# Fitting a helical minibinder to ribosomal protein bL25

How do two helices get a grip on a surface where greasy side chains lie among charged ones? A binder has to cover nonpolar patches without stranding the polar groups next door. That was the problem posed by the strands, loops and helical edge of this site on the large ribosomal subunit protein bL25, from Alphaproteobacteria.

Target sequence: MSSNIVLTVDVREGTGKGAARAARREDLVPGIVYGGKLDPVSVTLRGNEIRKALLGGHFLSNMIEIDHKGKRQTVIARDIQFHPVSDKAMHIDLYRVDEDTKINVNVAVNFTNEDACPALKRGGVLNIVRHDVELLCPAGSIPESVEADLTGLDIGDSLHISAIKLPKGVVPTITDRDFTVATLQGSRAVLTDAEEETDETPEEPEAIRQKGDEE

Starting 66-residue minibinder: GEEEYEEYFEEFWEERKKVEKRFYKEQGLEFTEEKEKKFRKPHRILFPLFYDFWKEKMEERRRRNQ

A model of the two together, with the target as the first chain:
């Protein structure tokens, strides 16, 4: 079942000694709640609650609730700055969403029914073109993953985004083409598809600006 | 000093504006001048809690870019 992440927040209004004193506490994390039709506010959150949510593994890009003195509102964590040594959260951005607000998210693709896939039974391989798909989702209906059913697919078949069943209200962000998510190939054909577009390492040749001319 | 603090705040604010503009663009929304003005004050309120970390981060970034 889905877990419900609820974080306790306190609204901060002052810029003086109270804000500086809170910076000395290890267990408070400063943040901003913004978006929706309300003005942005500065808040603090409890570090232990954030650590628990992060250990749950679904904190980023998931809808969460924040609780201010018994009043709850729905937000998405947009950015978290971490201390490089301690891994403590140092700053967090929370964007307010309504259940009907459409949000672009990347959603993982899970391939199912491998046992019912003729191509795989004949020694073919699944060539995954996209491990994630970008979906436009209502904030109240963000799936953790979508299932790509391999039933009946044989060597030479392709699985397109149109074959993936999406929850109500969820659509792919790319709508101008029926893009490919995976292909089923014989073992030799896989080598030729690997050259598509993510071939190179992006680290590249620009180590040039180390110094100018010596004259 | 107060001048150094303000310089770090302006760097922080410029990056925050870029992050917000990118987010609004991804959602099909516009980050207007009115929204920008409303965002600055809360960022000013939170910045004292973030300043030491931000200063360390920016000094490290400058060393790498030399």
């Amino acid at each position: 079942m889905s877990s419900n992440i609820v974080l306790t927040v306190d609204v901060r209004e002052g810029t003086g000694k109270g804000a500086a004193r809170a910076a000395r506490r290890e267990d408070l994390v400063p943040g901003i709640v913004y978006g929706g039709k309300l003005d942005p506010v500065s808040v603090t959150l409890r570090g232990n609650e954030i650590r628990k949510a992060l250990l749950g593994g679904h904190f980023l890009s998931n809808m969460i609730e924040i609780d201010h003195k018994g009043k709850r509102q729905t937000v998405i964590a947009r950015d978290i700055q971490f201390h490089p040594v301690s891994d403590k959260a140092m700053h967090i951005d929370l964007y307010r969403v309504d259940e009907d607000t459409k949000i672009n998210v990347n959603v993982a693709v899970n391939f199912t029914n491998e046992d019912a896939c003729p191509a795989l039974k004949r020694g073919g391989v699944l060539n995954i073109v996209r491990h994630d798909v970008e979906l436009l989702c209502p904030a109240g209906s963000i799936p953790e993953s979508v299932e790509a059913d391999l039933t009946g697919l044989d060597i030479g078949d392709s699985l397109h985004i149109s074959a993936i069943k999406l929850p109500k209200g969820v659509v792919p962000t790319i709508t101008d083409r029926d893009f490919t998510v995976a292909t089923l190939q014989g073992s030799r054909a896989v080598l030729t598809d690997a050259e598509e577009e993510t071939d190179e390492t992006p680290e590249e040749p620009e180590a040039i600006r180390q110094k100018g001319d010596e004259e | 000093g107060e001048e150094e603090y303000e310089e770090y705040f302006e760097e922080f604010w410029e990056e925050r504006k870029k992050v917000e503009k990118r987010f609004y663009k991804e959602q099909g929304l516009e980050f207007t001048e009115e929204k920008e003005k409303k965002f600055r004050k809360p960022h000013r309120i939170l910045f004292p809690l973030f300043y030491d970390f931000w200063k360390e981060k920016m000094e490290e970034r400058r060393r790498r870019n030399q």

All structures and changes in binding described here were computed, and none was checked by experiment. At each step, a script made one or more swaps in the baseline, meaning the best design so far.

## The two binder helices

Step 1 combined R16E, E20L and F53E, a set worth a look because it impaired predicted binding. Neither the starting design nor this variant could be placed reliably on the target, so no contacts explained the loss.

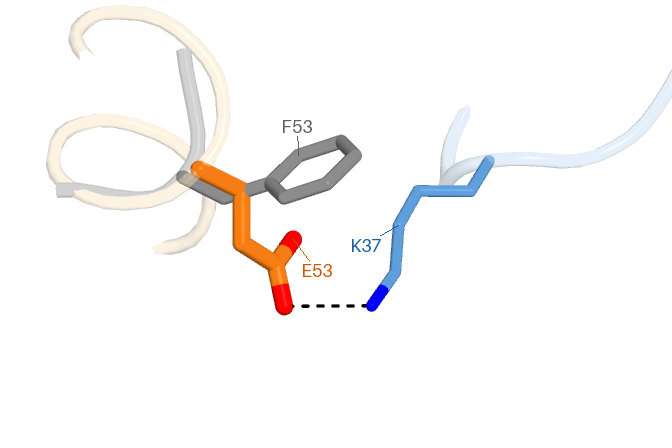
An overlay of F53E near target Lys37, with the old side chain gray, the new one orange and the target blue. Only one of the repeated predictions is pictured each time, with dashes for its possible hydrogen bonds; the description keeps to bonds found in a majority of the models.

Step 2, V19F, led to a loss of predicted affinity. It put a bulky ring on the first helix, but the binding arrangement remained uncertain, and so did the cause.

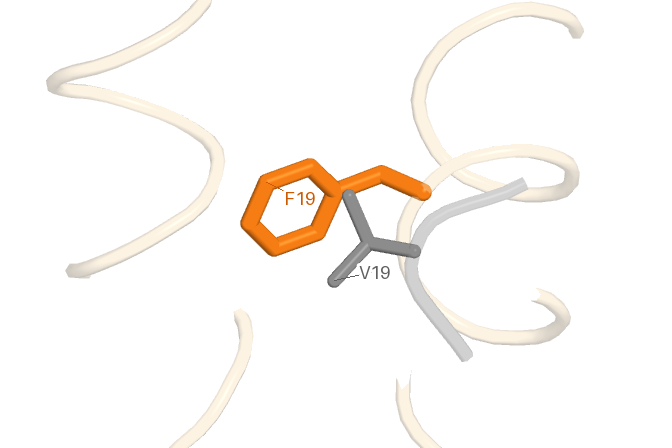
An overlay of V19F, with no target residue near enough to draw.

In step 3, the variant with Q27E, P42L and L46M was a weaker predicted binder than the baseline. Again there was no trustworthy interface to inspect, and the starting design stayed in place.

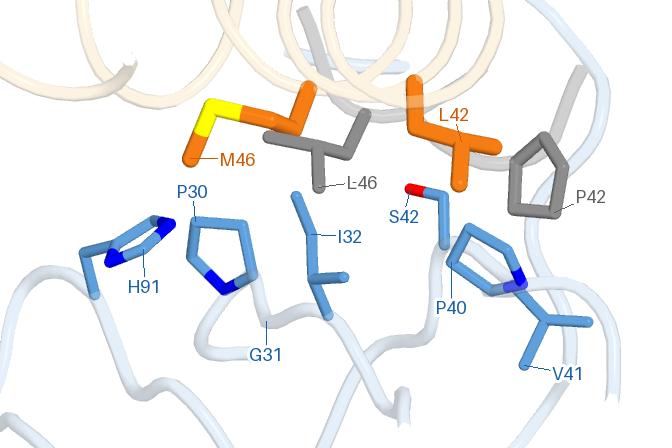
L46M and P42L beside target Pro30, Ile32, Pro40 and Ser42.

Carrying L46I in step 4, the binder was greatly improved in predicted binding and became the new baseline. It now had a well-defined position, with Ile46 on its second helix resting against the target's strand residues Pro30, Ile32 and Ser42. Leucine and isoleucine are equal in size, but isoleucine branches closer to the backbone, so shape probably made the difference.

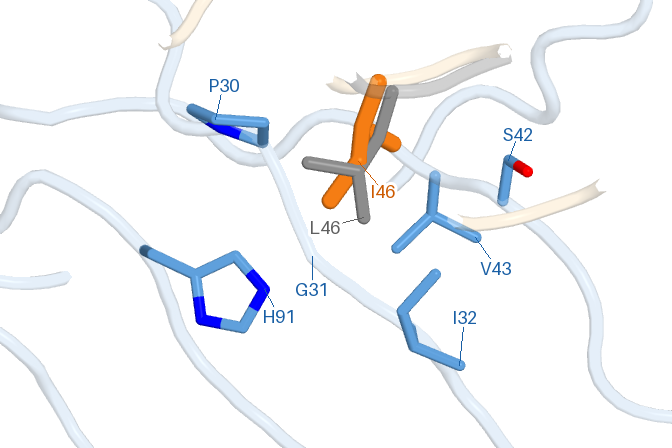
L46I beside target Pro30, Ile32 and Ser42.

## Across the target's strands and loops

Step 5 returned to V19F, which in this baseline seemed highly unfavorable to modelled binding and was dropped. Binder Val19 had only grazed target Asp79, and with phenylalanine the complex became uncertain again. Both attempts suggested little tolerance for a large ring here.

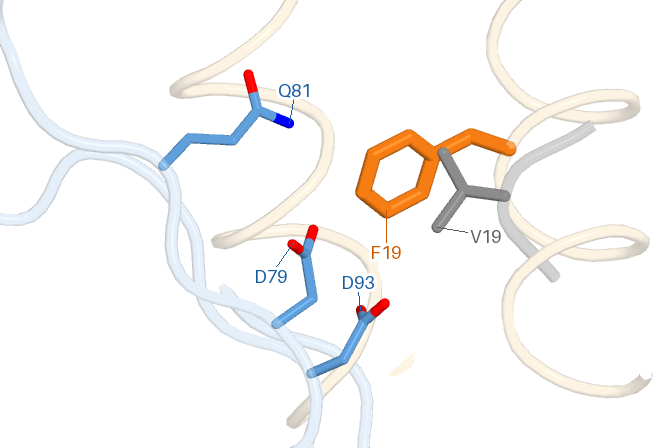
V19F overlaid near target Asp79, Gln81 and Asp93.

Step 6, with F23D, I46M and F53L, deserved a look because it weakened predicted binding. Binder Asp23 formed a salt bridge to target Arg78 and a hydrogen bond to Tyr34, but gave up Tyr95. On the second helix, Met46 kept target Pro30 while trading Ile32 and Ser42 for His91, and binder Leu53 kept target Met90 but lost His83. No single swap could be blamed, and none was kept.

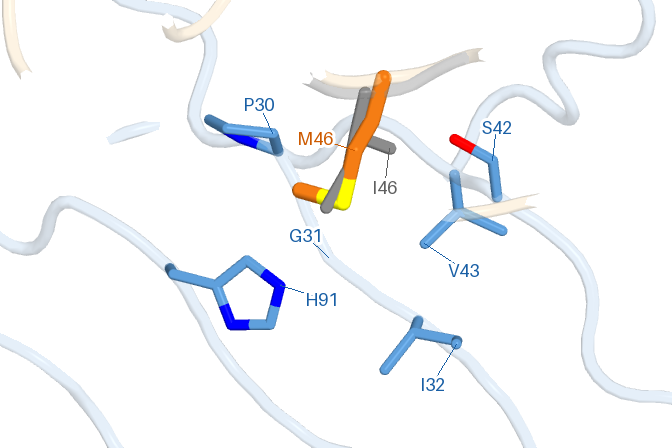
I46M among target Pro30, Ile32, Ser42 and His91.

In step 7, E26R, I45N and E56F brought a large loss of predicted affinity, and the discarded variant had no dependable placement. Binder Glu26 had paired with target Arg78, while binder Glu56 had only brushed target His83. Binder Ile45 had lain against target Ser42 and the loop from Arg12 to Thr15. Losing that nonpolar cover was a plausible cause, though it was never tested alone.

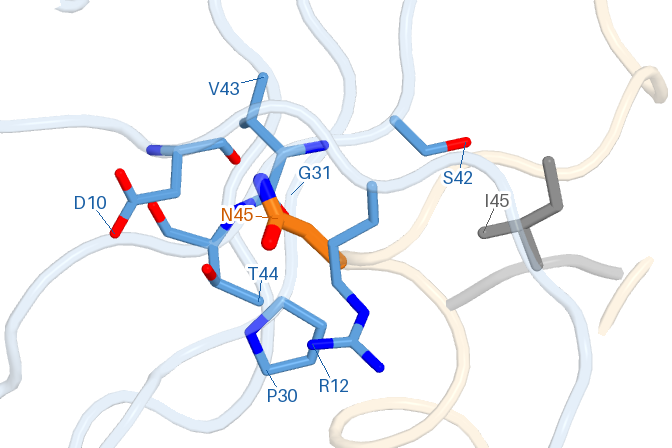
I45N overlaid near target Arg12, Ser42 and Thr44.

The P42A variant of step 8 was a stronger predicted binder than the baseline and replaced it. Like the proline, Ala42 touched target Pro40 and made a backbone hydrogen bond to target Ser42. Nearby, binder Ile45 gained a backbone hydrogen bond to target Thr15, and binder Lys38 reached target Pro40. Proline tends to distort helices, so alanine may have let the second helix settle more comfortably.

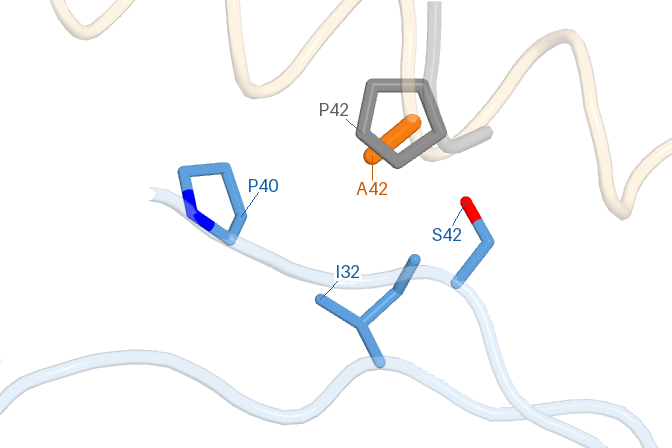
P42A beside target Ile32, Pro40 and Ser42.

## Around target Tyr34 and Met90

With F23D in step 9, the binder was essentially unchanged in predicted binding, so Phe23 stayed. That ring on the first helix had leaned on target Arg78. Aspartate instead formed a salt bridge with the arginine, and both touched and hydrogen-bonded to target Tyr34. These contacts apparently made up for the missing ring.

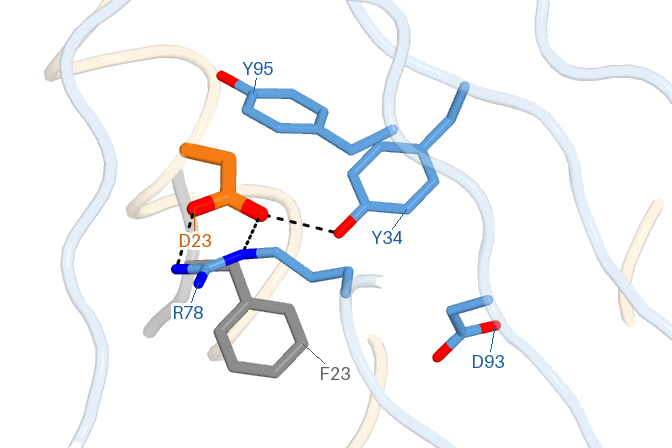
F23D beside target Tyr34, Arg78 and Tyr95.

In step 10, F53E appeared favorable to computed binding and was carried forward. Phe53, on the second helix, had contacted target His83, Pro84 and Met90. Glutamate let go of Pro84, kept the others and added a salt bridge to target Arg24. Either the new charge or the removal of the ring could have helped. The same swap had been part of the losing set in step 1, a reminder that a group's result says little about each member.

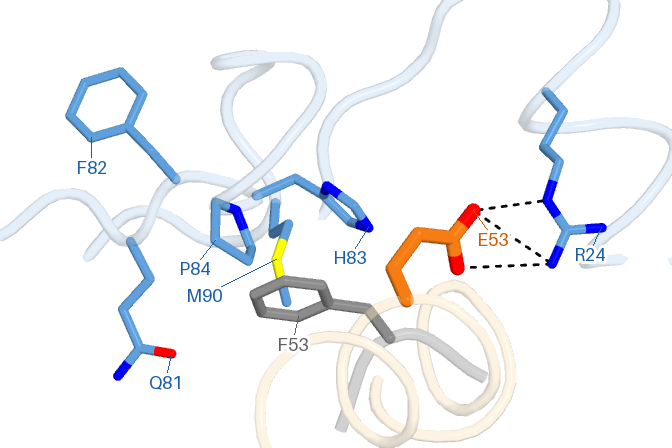
F53E among target Arg24, His83, Pro84 and Met90.

Step 11 joined F12N, F23I and Q27M, a combination notable because it sharply impaired predicted binding. All three lay on the first helix. Binder Asn12 lost the ring's contact with target His91, and binder Ile23 held target Arg78 but lost Tyr34, which Phe23 touched in this baseline. Binder Met27 lay against target Tyr95 and Ile103 but could not reproduce glutamine's hydrogen bond to the backbone of target Lys102. The effects could not be separated, and the baseline stood.

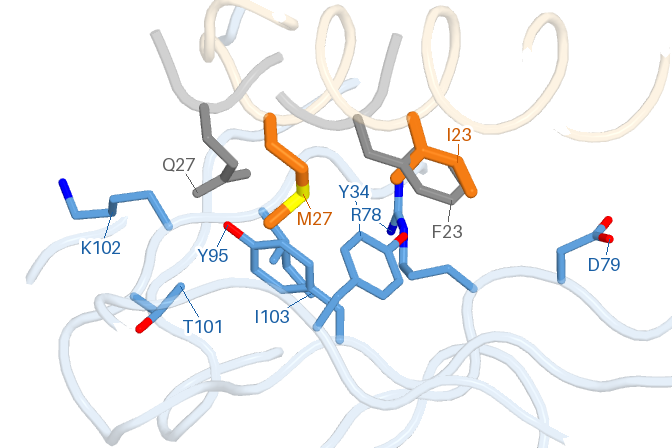
Q27M and F23I near target Tyr34, Arg78, Tyr95 and Lys102.

Step 12, F23E, produced a large drop in predicted affinity and was set aside. Glutamate paired with target Arg78 but lost the contact with Tyr34, and binder Gln27 lost its hydrogen bond to target Lys102. The shorter aspartate, tolerated in an earlier baseline, had engaged Tyr34, whereas glutamate and isoleucine did not. A matching charge was apparently insufficient without a suitable fit.

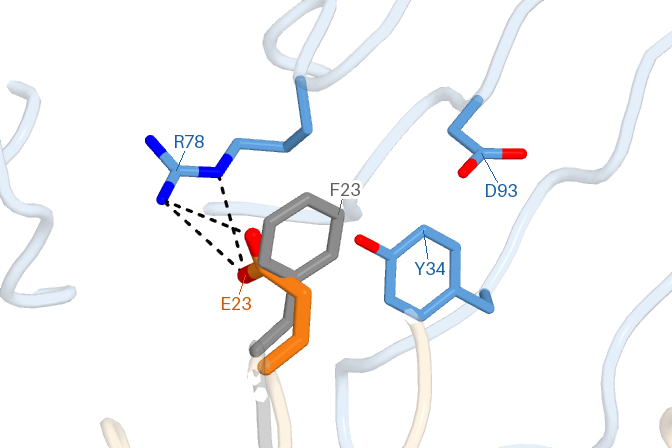
F23E beside target Tyr34, Arg78 and Asp93.

The F50Y variant in step 13 was modelled as a weaker binder than the baseline, so Phe50 remained. Either ring reached from the second helix to target Pro30 and His91, leaving the direct contacts unable to explain the loss. The added hydroxyl may have disturbed its surroundings, since binder Trp54 lost target Met90 and binder Lys57 lost a hydrogen bond to the backbone of target Phe82.

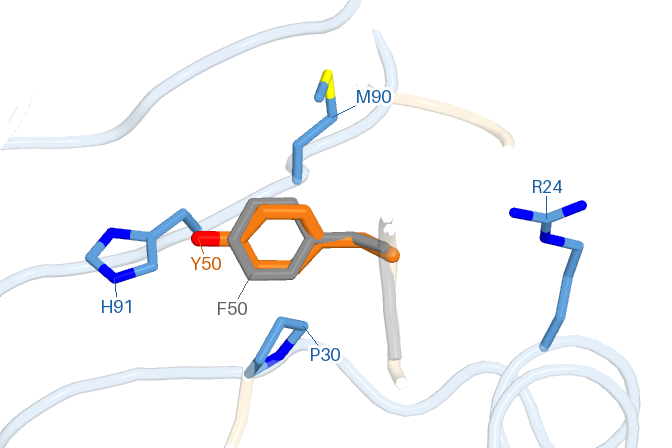
F50Y among target Pro30, Met90 and His91.

## The flanks of the interface

Carrying P48I in step 14, the binder was about level with the baseline in predicted binding, and the swap was not kept. Binder Pro48 had touched target Thr15, whereas isoleucine touched target Ala20, and binder Ile45 lost its backbone hydrogen bond to Thr15. This looked like an even trade: removing a proline from the second helix did not automatically pay.

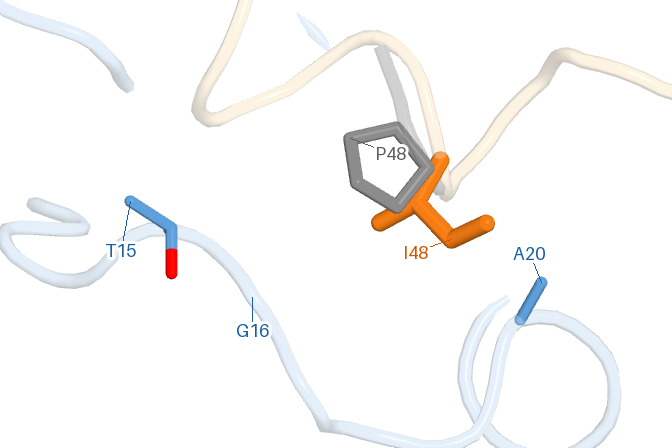
P48I beside target Thr15, Gly16 and Ala20.

In step 15, E53A seemed inconsequential for predicted binding, and Glu53 stayed. Alanine retained target Met90 while giving up His83 and the salt bridge to target Arg24. The gain in step 10 therefore probably owed more to removing phenylalanine than to pairing charges.

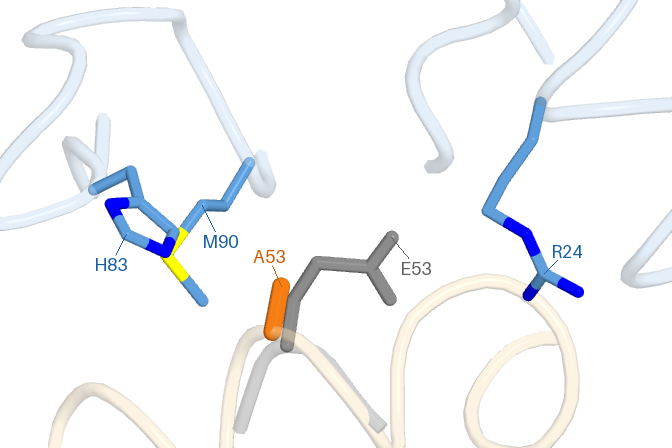
E53A near target Arg24, His83 and Met90.

Step 16, Q27N, merited attention because it greatly weakened predicted binding. Binder Gln27 had rested on target Tyr95 and hydrogen-bonded to the backbone of target Lys102. Asparagine, the same amide on a chain one carbon shorter, lost both and bonded to the backbone of target Asn104 instead. Reach seemed to matter as much as chemistry, and glutamine was retained.

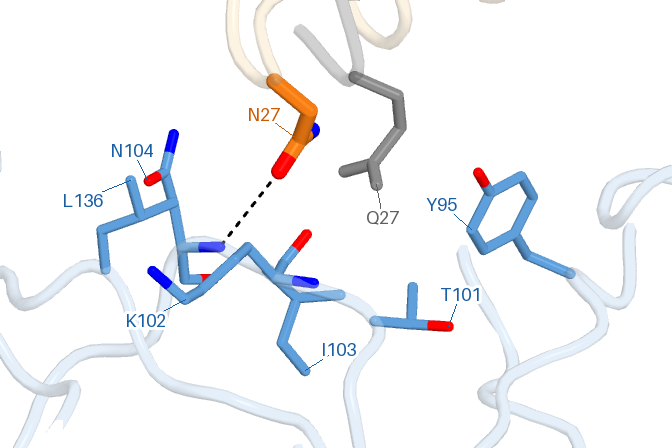
Q27N beside target Tyr95, Lys102 and Asn104.

In step 17, E20L, E26K and K57L gave a gain in predicted affinity, and all three entered the baseline. Binder Leu20 kept target Tyr34 while removing a negative charge that had sat close to target Asp93. Binder position 26 exchanged a salt bridge with target Arg78 for one with target Glu134. Binder Leu57 still touched target Pro84 and Met90, without lysine's hydrogen bond to the backbone of target Phe82. Less repulsion and a better nonpolar match were plausible reasons, but the credit belonged to the set.

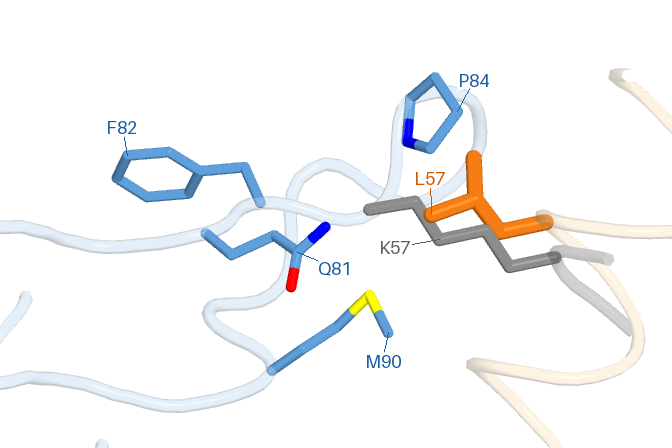
K57L beside target Phe82, Pro84 and Met90.

The F12S variant of step 18 was about the same as the baseline in predicted binding and was not adopted. Binder Phe12 had touched target His91, while serine made no lasting contact. The ring seemed dispensable, hinting that the loss in step 11 came mainly from the other swaps.

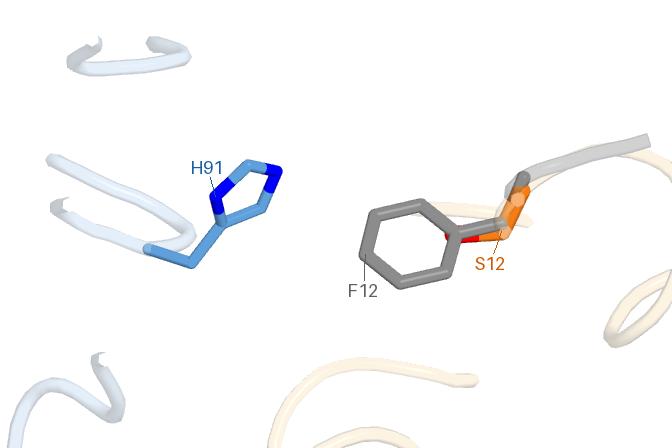
F12S near target His91.

## The interface as a whole

The best design came from step 17. It carried E20L, E26K, P42A, L46I, F53E and K57L, had a confidently modelled interface, and was predicted to bind far better than the start.

Final sequence: GEEEYEEYFEEFWEERKKVLKRFYKKQGLEFTEEKEKKFRKAHRIIFPLFYDEWKELMEERRRRNQ

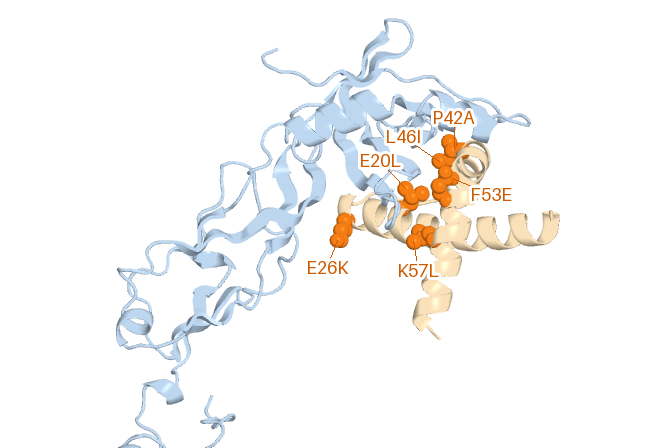
The final complex, with the target pale blue, the binder pale orange and side chains that differ from the start as orange spheres.

On the binder's second helix, the predictions favored a nonpolar face with a particular shape. Isoleucine at 46, over target Pro30, Ile32 and Ser42, was the clearest preference, accompanied by binder Ile45, Leu49 and Phe50. Alanine was preferred to proline at binder position 42, while 53 did about equally well with glutamate or alanine.

On the first helix, they favored phenylalanine, or possibly aspartate, at 23 beside target Tyr34 and Arg78, and a glutamine at 27 long enough to reach the backbone of target Lys102. Binder Leu20 and Lys26 were favored as a group with Leu57 on the other helix, and binder positions 12 and 48 tolerated the single swaps tried.

The predictions argued against phenylalanine at binder positions 19 and 53, glutamate at 23, a shortened amide at 27 and an added hydroxyl at 50. Overall, they rewarded side chains of suitable shape and length more reliably than extra salt bridges.